# Fitting a minibinder to the helical surface of Cse2/CasB

The surface this binder covers is made of neighbouring helices and short loops, with aromatic and small side chains in the middle and polar ones around the rim. It belongs to the type I-E CRISPR-associated protein Cse2/CasB from Pseudomonadota. The binder, 64 residues long, meets it with its first and third helices.

Target sequence: MTPAGSPTRPDKAGQFVSGIFTYCTTNKGLAARLRRADNPDTETQSWEVLAAWRINLEWEDERLPYATVAAAIARSKQAHNGSLSLGRALAACYDNNPENAQGKARLRRLLACHTTPELCRILRPLLRLIENKVSAVLDYHRLLNQLLRFQGNPQRIKAQWAGEFYGALDEEAAGND

Starting binder: SDEERNARAFEAIVAFIQKGGSIDSFEEFMEKNGYSPEEIEAFASYFRAFARLFKRDDDDRRRR

The two are predicted to dock like this:
């Protein structure tokens, strides 16, 4: 154990992301099932997997974020979580130019969401766009936490995505600010 | 990092399942590597659930 003072309490979102990456790289059937997790017609095929992670399937504010992120991880075919934030990924789709009109329109649509189900519906095609246009791997752990916290404080989450898009948060030093 | 710690644990889960390893030997591994009681409980639950999913997927593949 390298770091002193590491937290002893489980981080469920972090465990989920790490586990999904591991399982998708070692089990192609599981990966295929998870790729269908964010599609309403096939979503229930993934519920056994989500229940194994003790996700409350009755609560859309929990179920849909986990399902959306699991499907994206399975589609990525990557072995490990990345460091690219959602807003930076969106800017990268448009040459890292936050003045690009199409990129700003995409951001505005994301910031216009009011509920978790709406947010996850908007995210599905946006994540596919990012997957097609951006080679760097998303930080799915950060994204999952943002989605899980959205309903409780939407303005804070939206501010994070806007800051990521315009680059305000990416270059902060590790530390107190 | 927590990600590296989690990844090692899940790699162990997969390895133990693939070799027919027991939940008891996995829990012993977790204790010897300094995981907390709360972490061991969570990963043991994942071990049991994932073992069932691995078996189901393996059966489906053989039917194709």
């Amino acid at each position: 154990m390298t770091p002193a003072g590491s937290p002893t309490r489980p981080d469920k979102a972090g465990q989920f992301v790490s586990g999904i990456f591991t399982y998708c790289t070692t089990n192609k059937g599981l990966a295929a099932r998870l790729r269908r997790a964010d599609n309403p017609d096939t979503e229930t095929q993934s519920w056994e997997v989500l229940a194994a992670w003790r996700i409350n399937l009755e609560w859309e504010d929990e179920r849909l974020p986990y399902a959306t992120v699991a499907a994206a991880i399975a589609r990525s075919k990557q072995a490990h979580n990345g460091s690219l934030s959602l807003g930076r990924a969106l800017a990268a789709c448009y040459d890292n130019n936050p003045e690009n009109a199409q990129g700003k329109a995409r951001l505005r649509r994301l910031l216009a969401c009011h509920t978790t189900p709406e947010l996850c519906r908007i995210l599905r095609p946006l994540l596919r766009l990012i997957e097609n246009k951006v080679s760097a791997v998303l930080d799915y752990h950060r994204l999952l936490n943002q989605l899980l916290r959205f309903q409780g404080n939407p303005q804070r989450i939206k501010a994070q995505w806007a800051g990521e898009f315009y680059g305000a948060l990416d270059e902060e030093a590790a530390g107190n600010d | 990092s927590d990600e590296e710690r989690n990844a090692r644990a899940f790699e162990a889960i997969v390895a133990f399942i693939q070799k027919g390893g027991s939940i008891d030997s996995f829990e012993e591994f977790m204790e010897k590597n300094g995981y907390s009681p709360e972490e061991i409980e969570a990963f043991a639950s994942y071990f049991r659930a994932f073992a069932r999913l691995f078996k189901r997927d393996d059966d489906d593949r053989r039917r194709r």

All structures and outcomes here are computed, not measured. Each trial alters the incumbent, the best design so far, and is compared with it.

## Trial 1

In the binder's third helix, Tyr46 hydrogen-bonds to target Gln15 and rests against target Trp53, while Asp57 grazes target Asn27. What do Tyr46Gln and Asp57Glu do?

Result: Predicted binding is improved, and the pair is carried forward. Gln46 keeps the Trp53 contact and hydrogen-bonds to the target's Tyr23 and Ala52 backbone. The longer Glu57 reaches target Gly29 and forms a salt bridge with target Arg33. Either set of polar contacts could explain the gain.

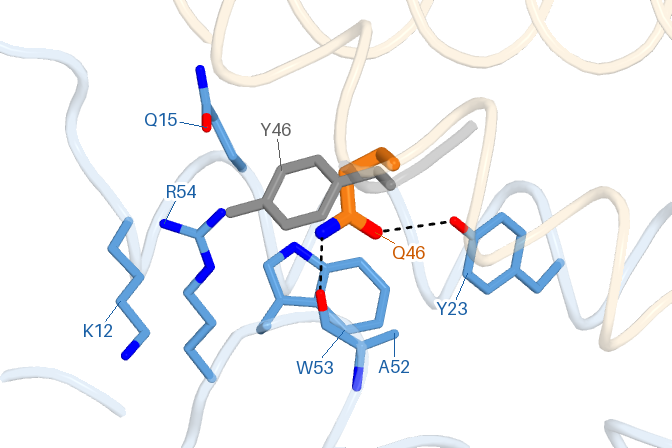
Tyr46Gln near target Gln15, Tyr23, Ala52 and Trp53, with the old side chain gray, the new one orange and target residues blue. Each close-up shows one of several predicted models, with close polar atoms joined by dashes; a bond that most other predictions lack is treated as absent in the text.

## Trial 2

Asn6, in the binder's first helix, lies against target Gln15. How does Asn6Gln fare?

Result: It ranks far lower, and the complex cannot be modelled reliably. The contacts do not explain why one added methylene costs so much.

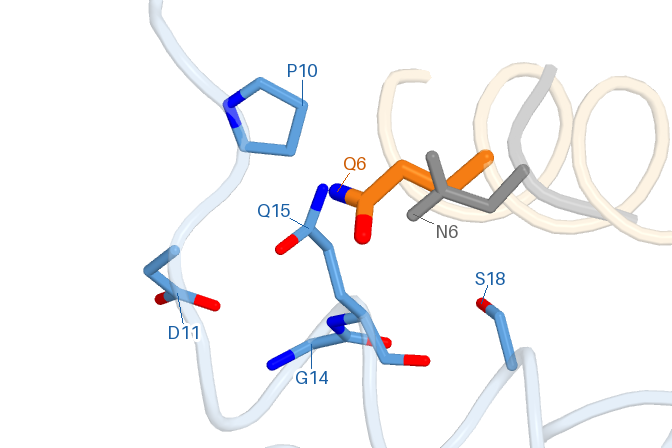
Asn6Gln beside target Gly14, Gln15 and Ser18.

## Trial 3

Binder Gln46 bonds to the target's Tyr23 and Ala52, Phe50 touches its Tyr23 and Leu30, and Glu57 pairs with its Arg33. What follows from Gln46Tyr, Phe50Asn and Glu57Asp?

Result: The combination is predicted to be severely damaging, and no dependable placement emerges. It undoes trial 1 and puts a small polar group in a hydrophobic spot, both plausible costs.

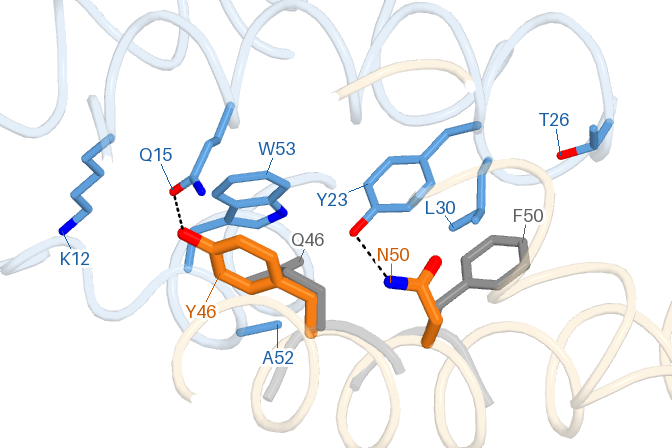
Gln46Tyr and Phe50Asn with target Gln15, Tyr23, Leu30 and Trp53.

## Trial 4

Binder Gln46 sits against target Trp53 while hydrogen-bonding to the target's Tyr23 and Ala52 backbone. What is the effect of Gln46Leu?

Result: Predicted binding is reduced. Leucine touches Ala52 and Trp53 but can form neither bond, and a new one from binder Ser45 to target Arg54 does not compensate. The glutamine's amide seems to add something that hydrophobic contact alone cannot.

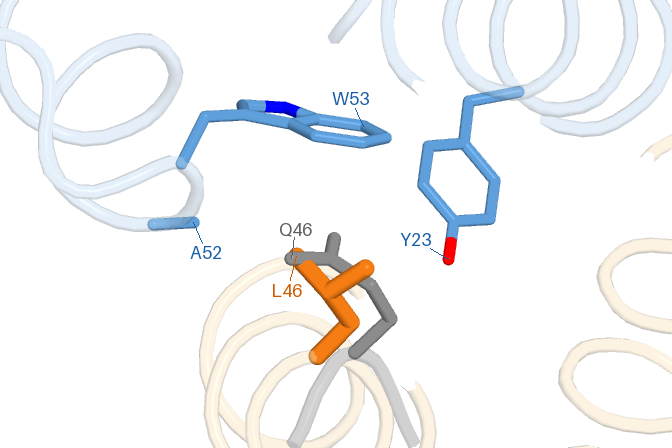
Gln46Leu among target Tyr23, Ala52 and Trp53.

## Trial 5

Phe10, in the binder's first helix, nestles among target Gln15, Ser18, Gly19, Thr22, Tyr23 and Trp53. Binder Ala42 skims target Gln15, and Glu57 pairs with target Arg33. How do Phe10Asn, Ala42Val and Glu57Asp compare?

Result: The variant ranks much lower. Asn10 hydrogen-bonds to the target's Ser18 and Tyr23 but loses Gln15 and Trp53. Val42 makes only faint contacts, and Asp57 gives up the salt bridge. Polar bonds gained elsewhere apparently cannot offset the lost ring and charge pair.

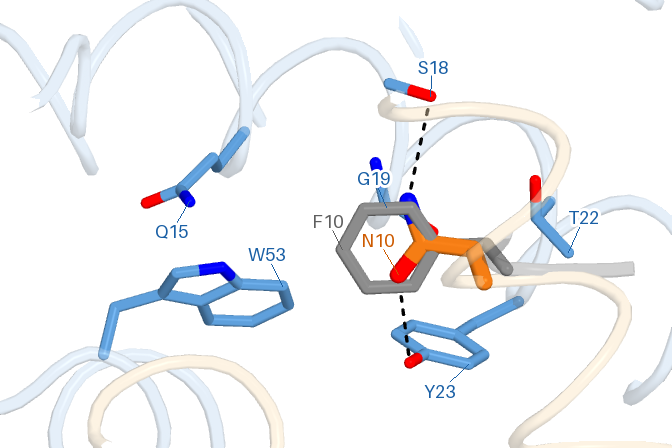
Phe10Asn with target Ser18, Gly19, Thr22, Tyr23 and Trp53.

## Trial 6

Binder Glu3, in the first helix, hydrogen-bonds to Asn81 in a target loop, and Glu38, in the third, touches target Pro10. What happens with Glu3Gln and Glu38Arg?

Result: The pair is predicted to be damaging. Gln3 keeps the Asn81 bond and adds one from its backbone to target Ser18, while Arg38 still meets Pro10. These contacts do not account for the decline, though the shift toward positive charge might.

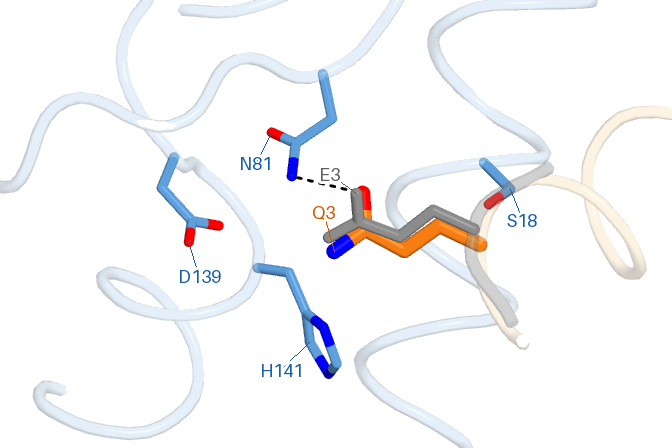
Glu3Gln near target Ser18, Asn81 and Asp139.

## Trial 7

Binder Phe10 lies over target Gly19, close to Gln15, Tyr23 and Trp53, and its neighbour Glu11 brushes target Thr22. Where do Phe10Tyr and Glu11Gln rank?

Result: They rank lower. Tyr10 retains the ring's contacts and hydrogen-bonds to the target's Trp53 and Gln15 backbone, while Gln11 stays marginal. Burying a hydroxyl may cost more than those bonds repay, but the charge lost at position 11 could also be responsible.

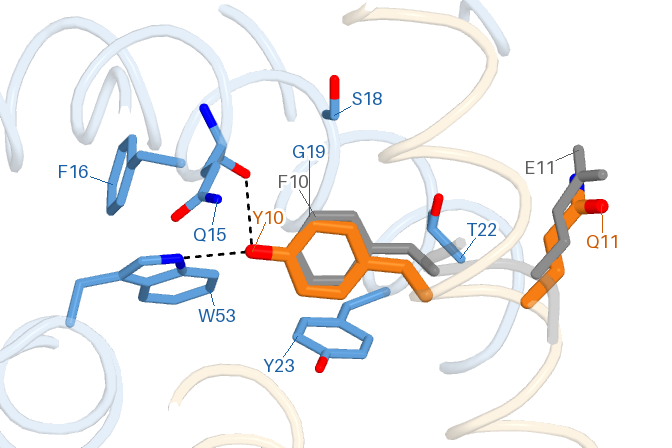
Phe10Tyr and Glu11Gln with target Gln15, Gly19, Thr22 and Trp53.

## Trial 8

Leu53, in the binder's third helix, leans on target Glu48 and Val49. What does Leu53Ile do?

Result: The replacement is predicted to be advantageous and joins the incumbent. Ile53 touches the same residues, and binder Phe50 actually loses contact with target Leu30. Branching nearer the backbone may fit better, though the contacts reveal no clear cause.

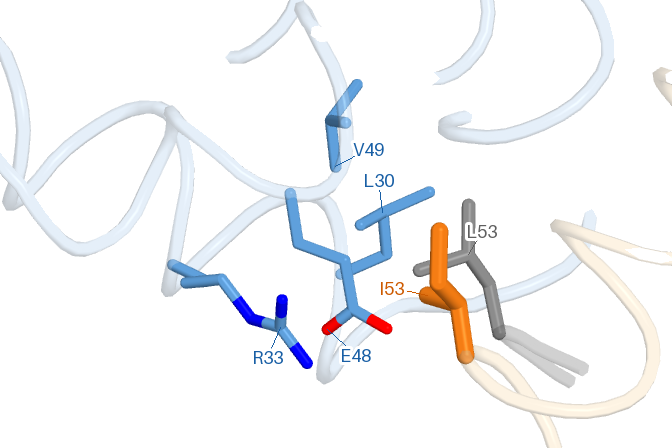
Leu53Ile beside target Glu48 and Val49.

## Trial 9

Binder Gln46 bonds to the target's Tyr23 and Ala52, and binder Phe54 rests on its Tyr23 and Asn27. What comes of Gln46Glu and Phe54Trp?

Result: Predicted binding is greatly reduced, and the binder moves to another site. There Glu46 engages target Tyr94, Gln102 and Arg106, and Trp54 meets target Arg128. The original site may reject the charge, the larger ring or both.

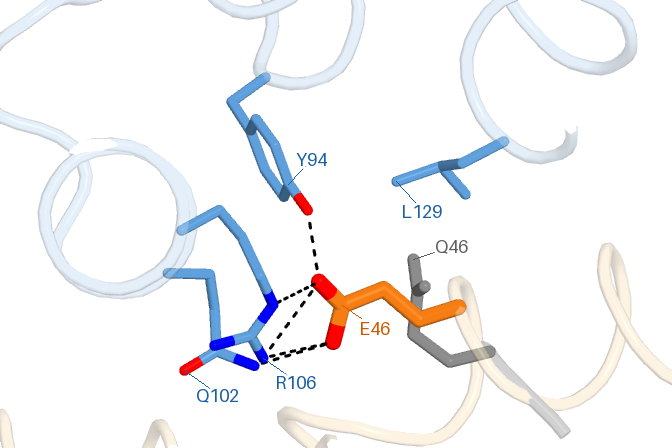
Gln46Glu with target Tyr94, Gln102 and Arg106, the incumbent overlaid on the variant's pose.

## Trial 10

Binder Asn6 lightly contacts target Gly14, Gln15 and Ser18. Phe50 now sits among the target's Tyr23, Val49, Ala52 and Trp53, and Phe54 against its Tyr23 and Asn27. How do Asn6Gln, Phe50Arg and Phe54Tyr fare?

Result: This variant ranks far lower, with no trustworthy docked structure. Asn6Gln was already costly alone, and arginine probably suits the hydrophobic patch poorly. Tyr54 cannot be judged separately.

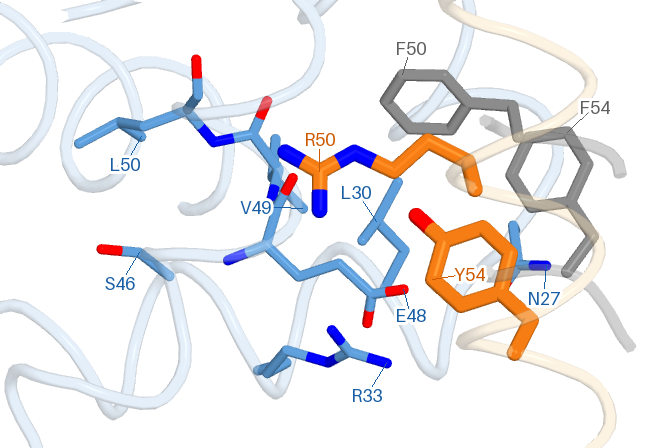
Phe50Arg and Phe54Tyr, overlaid on the incumbent's pose, near target Asn27, Leu30 and Val49.

## Trial 11

Binder Ala49 touches target Ala52, Phe50 occupies the patch between target Tyr23 and Val49, and Arg56 pairs with target Glu48 while lying near target Arg33. What is the effect of Ala49Gly, Phe50Met and Arg56Glu?

Result: The variant ranks higher and becomes the incumbent. Met50 preserves the phenylalanine's contacts, and Gly49 only grazes Ala52. Glu56 loses the salt bridge and faces Glu48's like charge, but the repulsion with Arg33 is gone. Binder Phe54 gains contact with target Thr26 and a backbone hydrogen bond to target Asn27, while Gln46 loses its Ala52 bond. Smaller or more flexible side chains may let the helix settle differently, but no replacement can be credited alone.

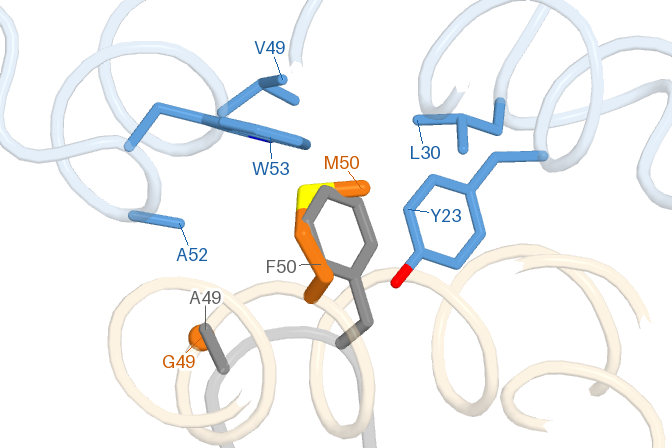
Phe50Met and Ala49Gly with target Tyr23, Val49, Ala52 and Trp53.

## Trial 12

Binder Phe10 fills the space by target Gly19, Tyr23 and Trp53, and Phe54 covers target Tyr23, Thr26 and Asn27. What do Phe10Leu and Phe54Asn do?

Result: Together they are predicted to be highly damaging, leaving the binder's position uncertain. Removing both rings probably takes away much of the packing around Tyr23.

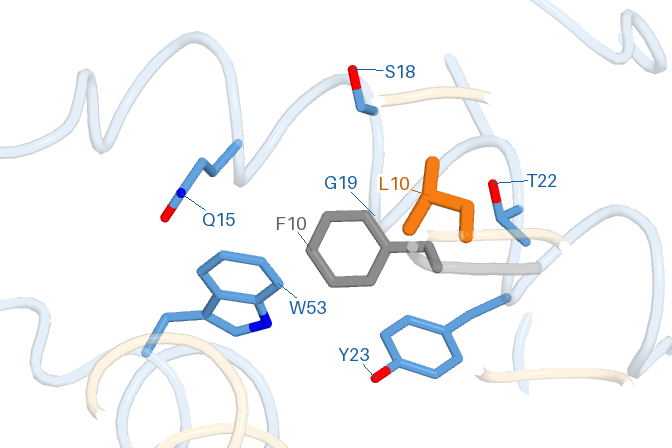
Phe10Leu, overlaid on the incumbent's pose, with target Gly19, Thr22, Tyr23 and Trp53.

## Trial 13

Binder Glu11 makes only glancing contact with target Thr22 and His80. How does Glu11Asn compare?

Result: Predicted binding is sharply reduced. The binder adopts another pose, with Asn11 just reaching target Glu48. The sparse contacts do not explain this. The lost charge or asparagine's weaker preference for helices may matter.

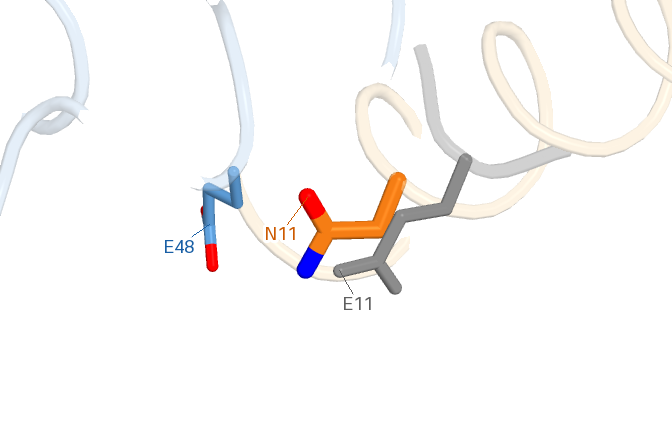
Glu11Asn near target Glu48, the incumbent overlaid on the variant's pose.

## Trial 14

Binder Glu11 skims target Thr22 and His80, Phe43 skims target Gln15, and Arg52 forms a salt bridge with target Glu48. What follows from Glu11Asp, Phe43Ile and Arg52Leu?

Result: The design ranks much lower and yields no reliable complex. Leucine cannot keep the salt bridge, and the other replacements may disturb the binder's own fold.

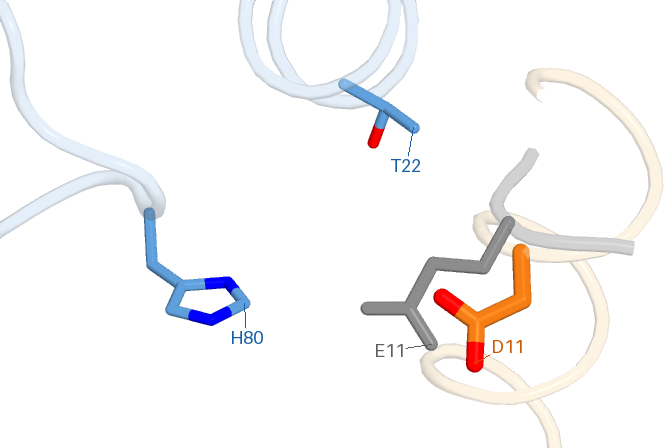
Glu11Asp, overlaid on the incumbent's pose, beside target Thr22 and His80.

## Trial 15

Binder Gln46 hydrogen-bonds to target Tyr23 and lies against target Trp53. What happens with Gln46Asp?

Result: It is predicted to be severely damaging. The binder relocates, with Asp46 meeting target Tyr94, Leu129 and Lys133. As in trial 9, an acid here ends up beside a basic residue elsewhere, suggesting that the original aromatic surroundings accommodate negative charge poorly.

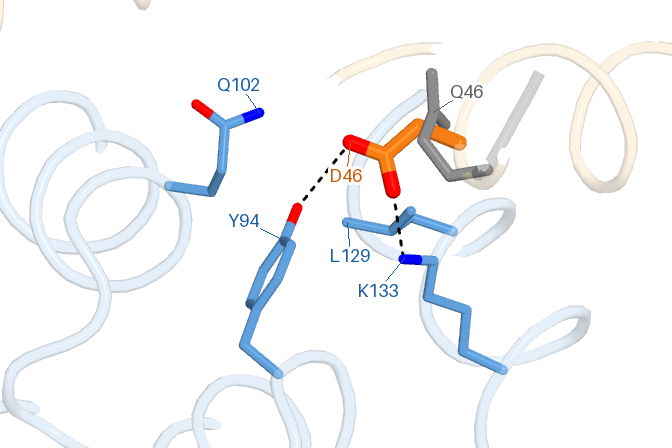
Gln46Asp with target Tyr94, Leu129 and Lys133, the incumbent overlaid on the variant's pose.

## Trial 16

Binder Glu3 bonds to target Asn81, Glu56 lies near target Glu48, and Glu57 touches the target's Gly29 and Leu30 while pairing with its Arg33. Where do Glu3Thr, Glu56Tyr and Glu57Trp rank?

Result: They rank far lower. Thr3 loses Asn81, Tyr56 merely brushes Arg33, and Trp57 keeps the packing without the salt bridge. Binder Met50 also loses the target's Val49, Ala52 and Trp53. These losses probably outweigh any relief of repulsion at Glu48.

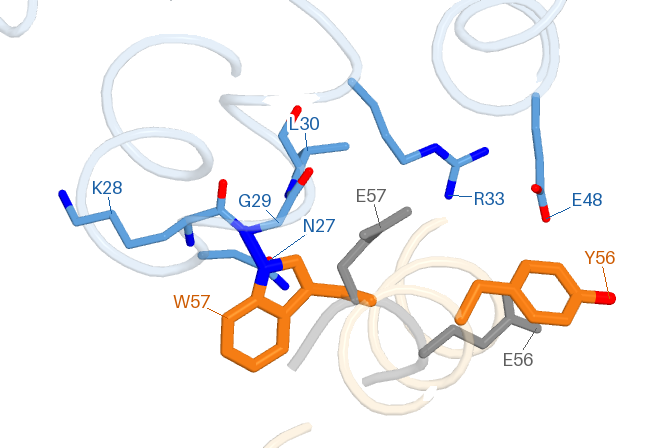
Glu57Trp and Glu56Tyr near target Gly29, Leu30, Arg33 and Glu48.

## Trial 17

Binder Glu38 grazes target Pro10, and Gly49 grazes target Ala52. What do Glu38Ser and Gly49Arg do?

Result: Predicted binding is greatly reduced. Ser38 remains peripheral and Arg49 presses against Ala52, while binder Met50 again loses the target's Val49, Ala52 and Trp53. The bulky arginine may prop the helix away, although its effect is not isolated.

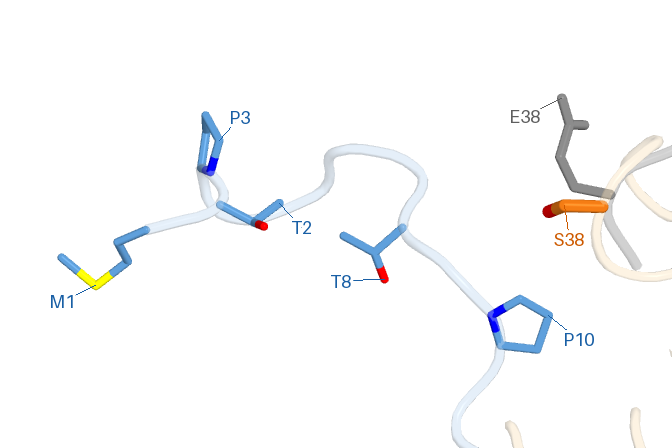
Glu38Ser near target Thr8 and Pro10.

## What this target wants from a binder

The best design comes from trial 11 and carries Tyr46Gln, Ala49Gly, Phe50Met, Leu53Ile, Arg56Glu and Asp57Glu. It ranks far higher than the start, and its interface is predicted with confidence.

Final binder: SDEERNARAFEAIVAFIQKGGSIDSFEEFMEKNGYSPEEIEAFASQFRGMARIFKEEDDDRRRR

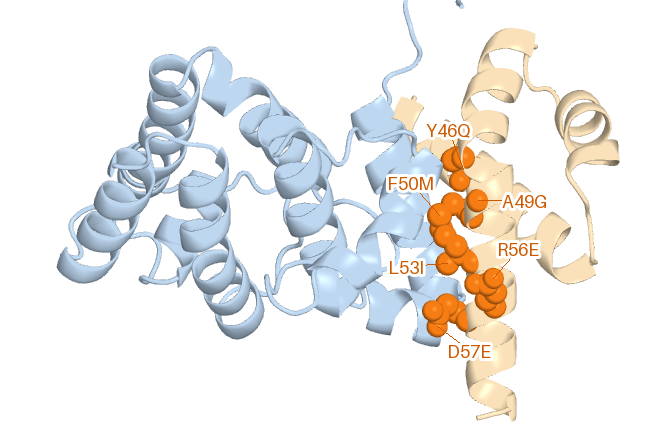
The final complex, with the target pale blue, the binder pale orange and side chains that differ from the start as orange spheres.

The predictions favor hydrophobic cover around the target's Tyr23 and Trp53. The binder supplies it with Phe10, Val14, Phe54 and a nonpolar residue at 50, where methionine and phenylalanine both serve. Isoleucine is preferred to leucine at 53, against target Val49, and a small residue seems best at 49.

At binder position 46, they favor a neutral amide that can hydrogen-bond to target Tyr23. Around the rim, the best design pairs Glu57 with target Arg33, Arg52 with target Glu48, and Glu3 with target Asn81.

The predictions disfavor leucine or an acid at 46, glutamine at 6 and asparagine at 11, even though the last two positions make little contact. On weaker evidence from combined replacements, they also argue against polar residues at 10 and 50, bulk at 49, and giving up the acid at 57 or shortening it.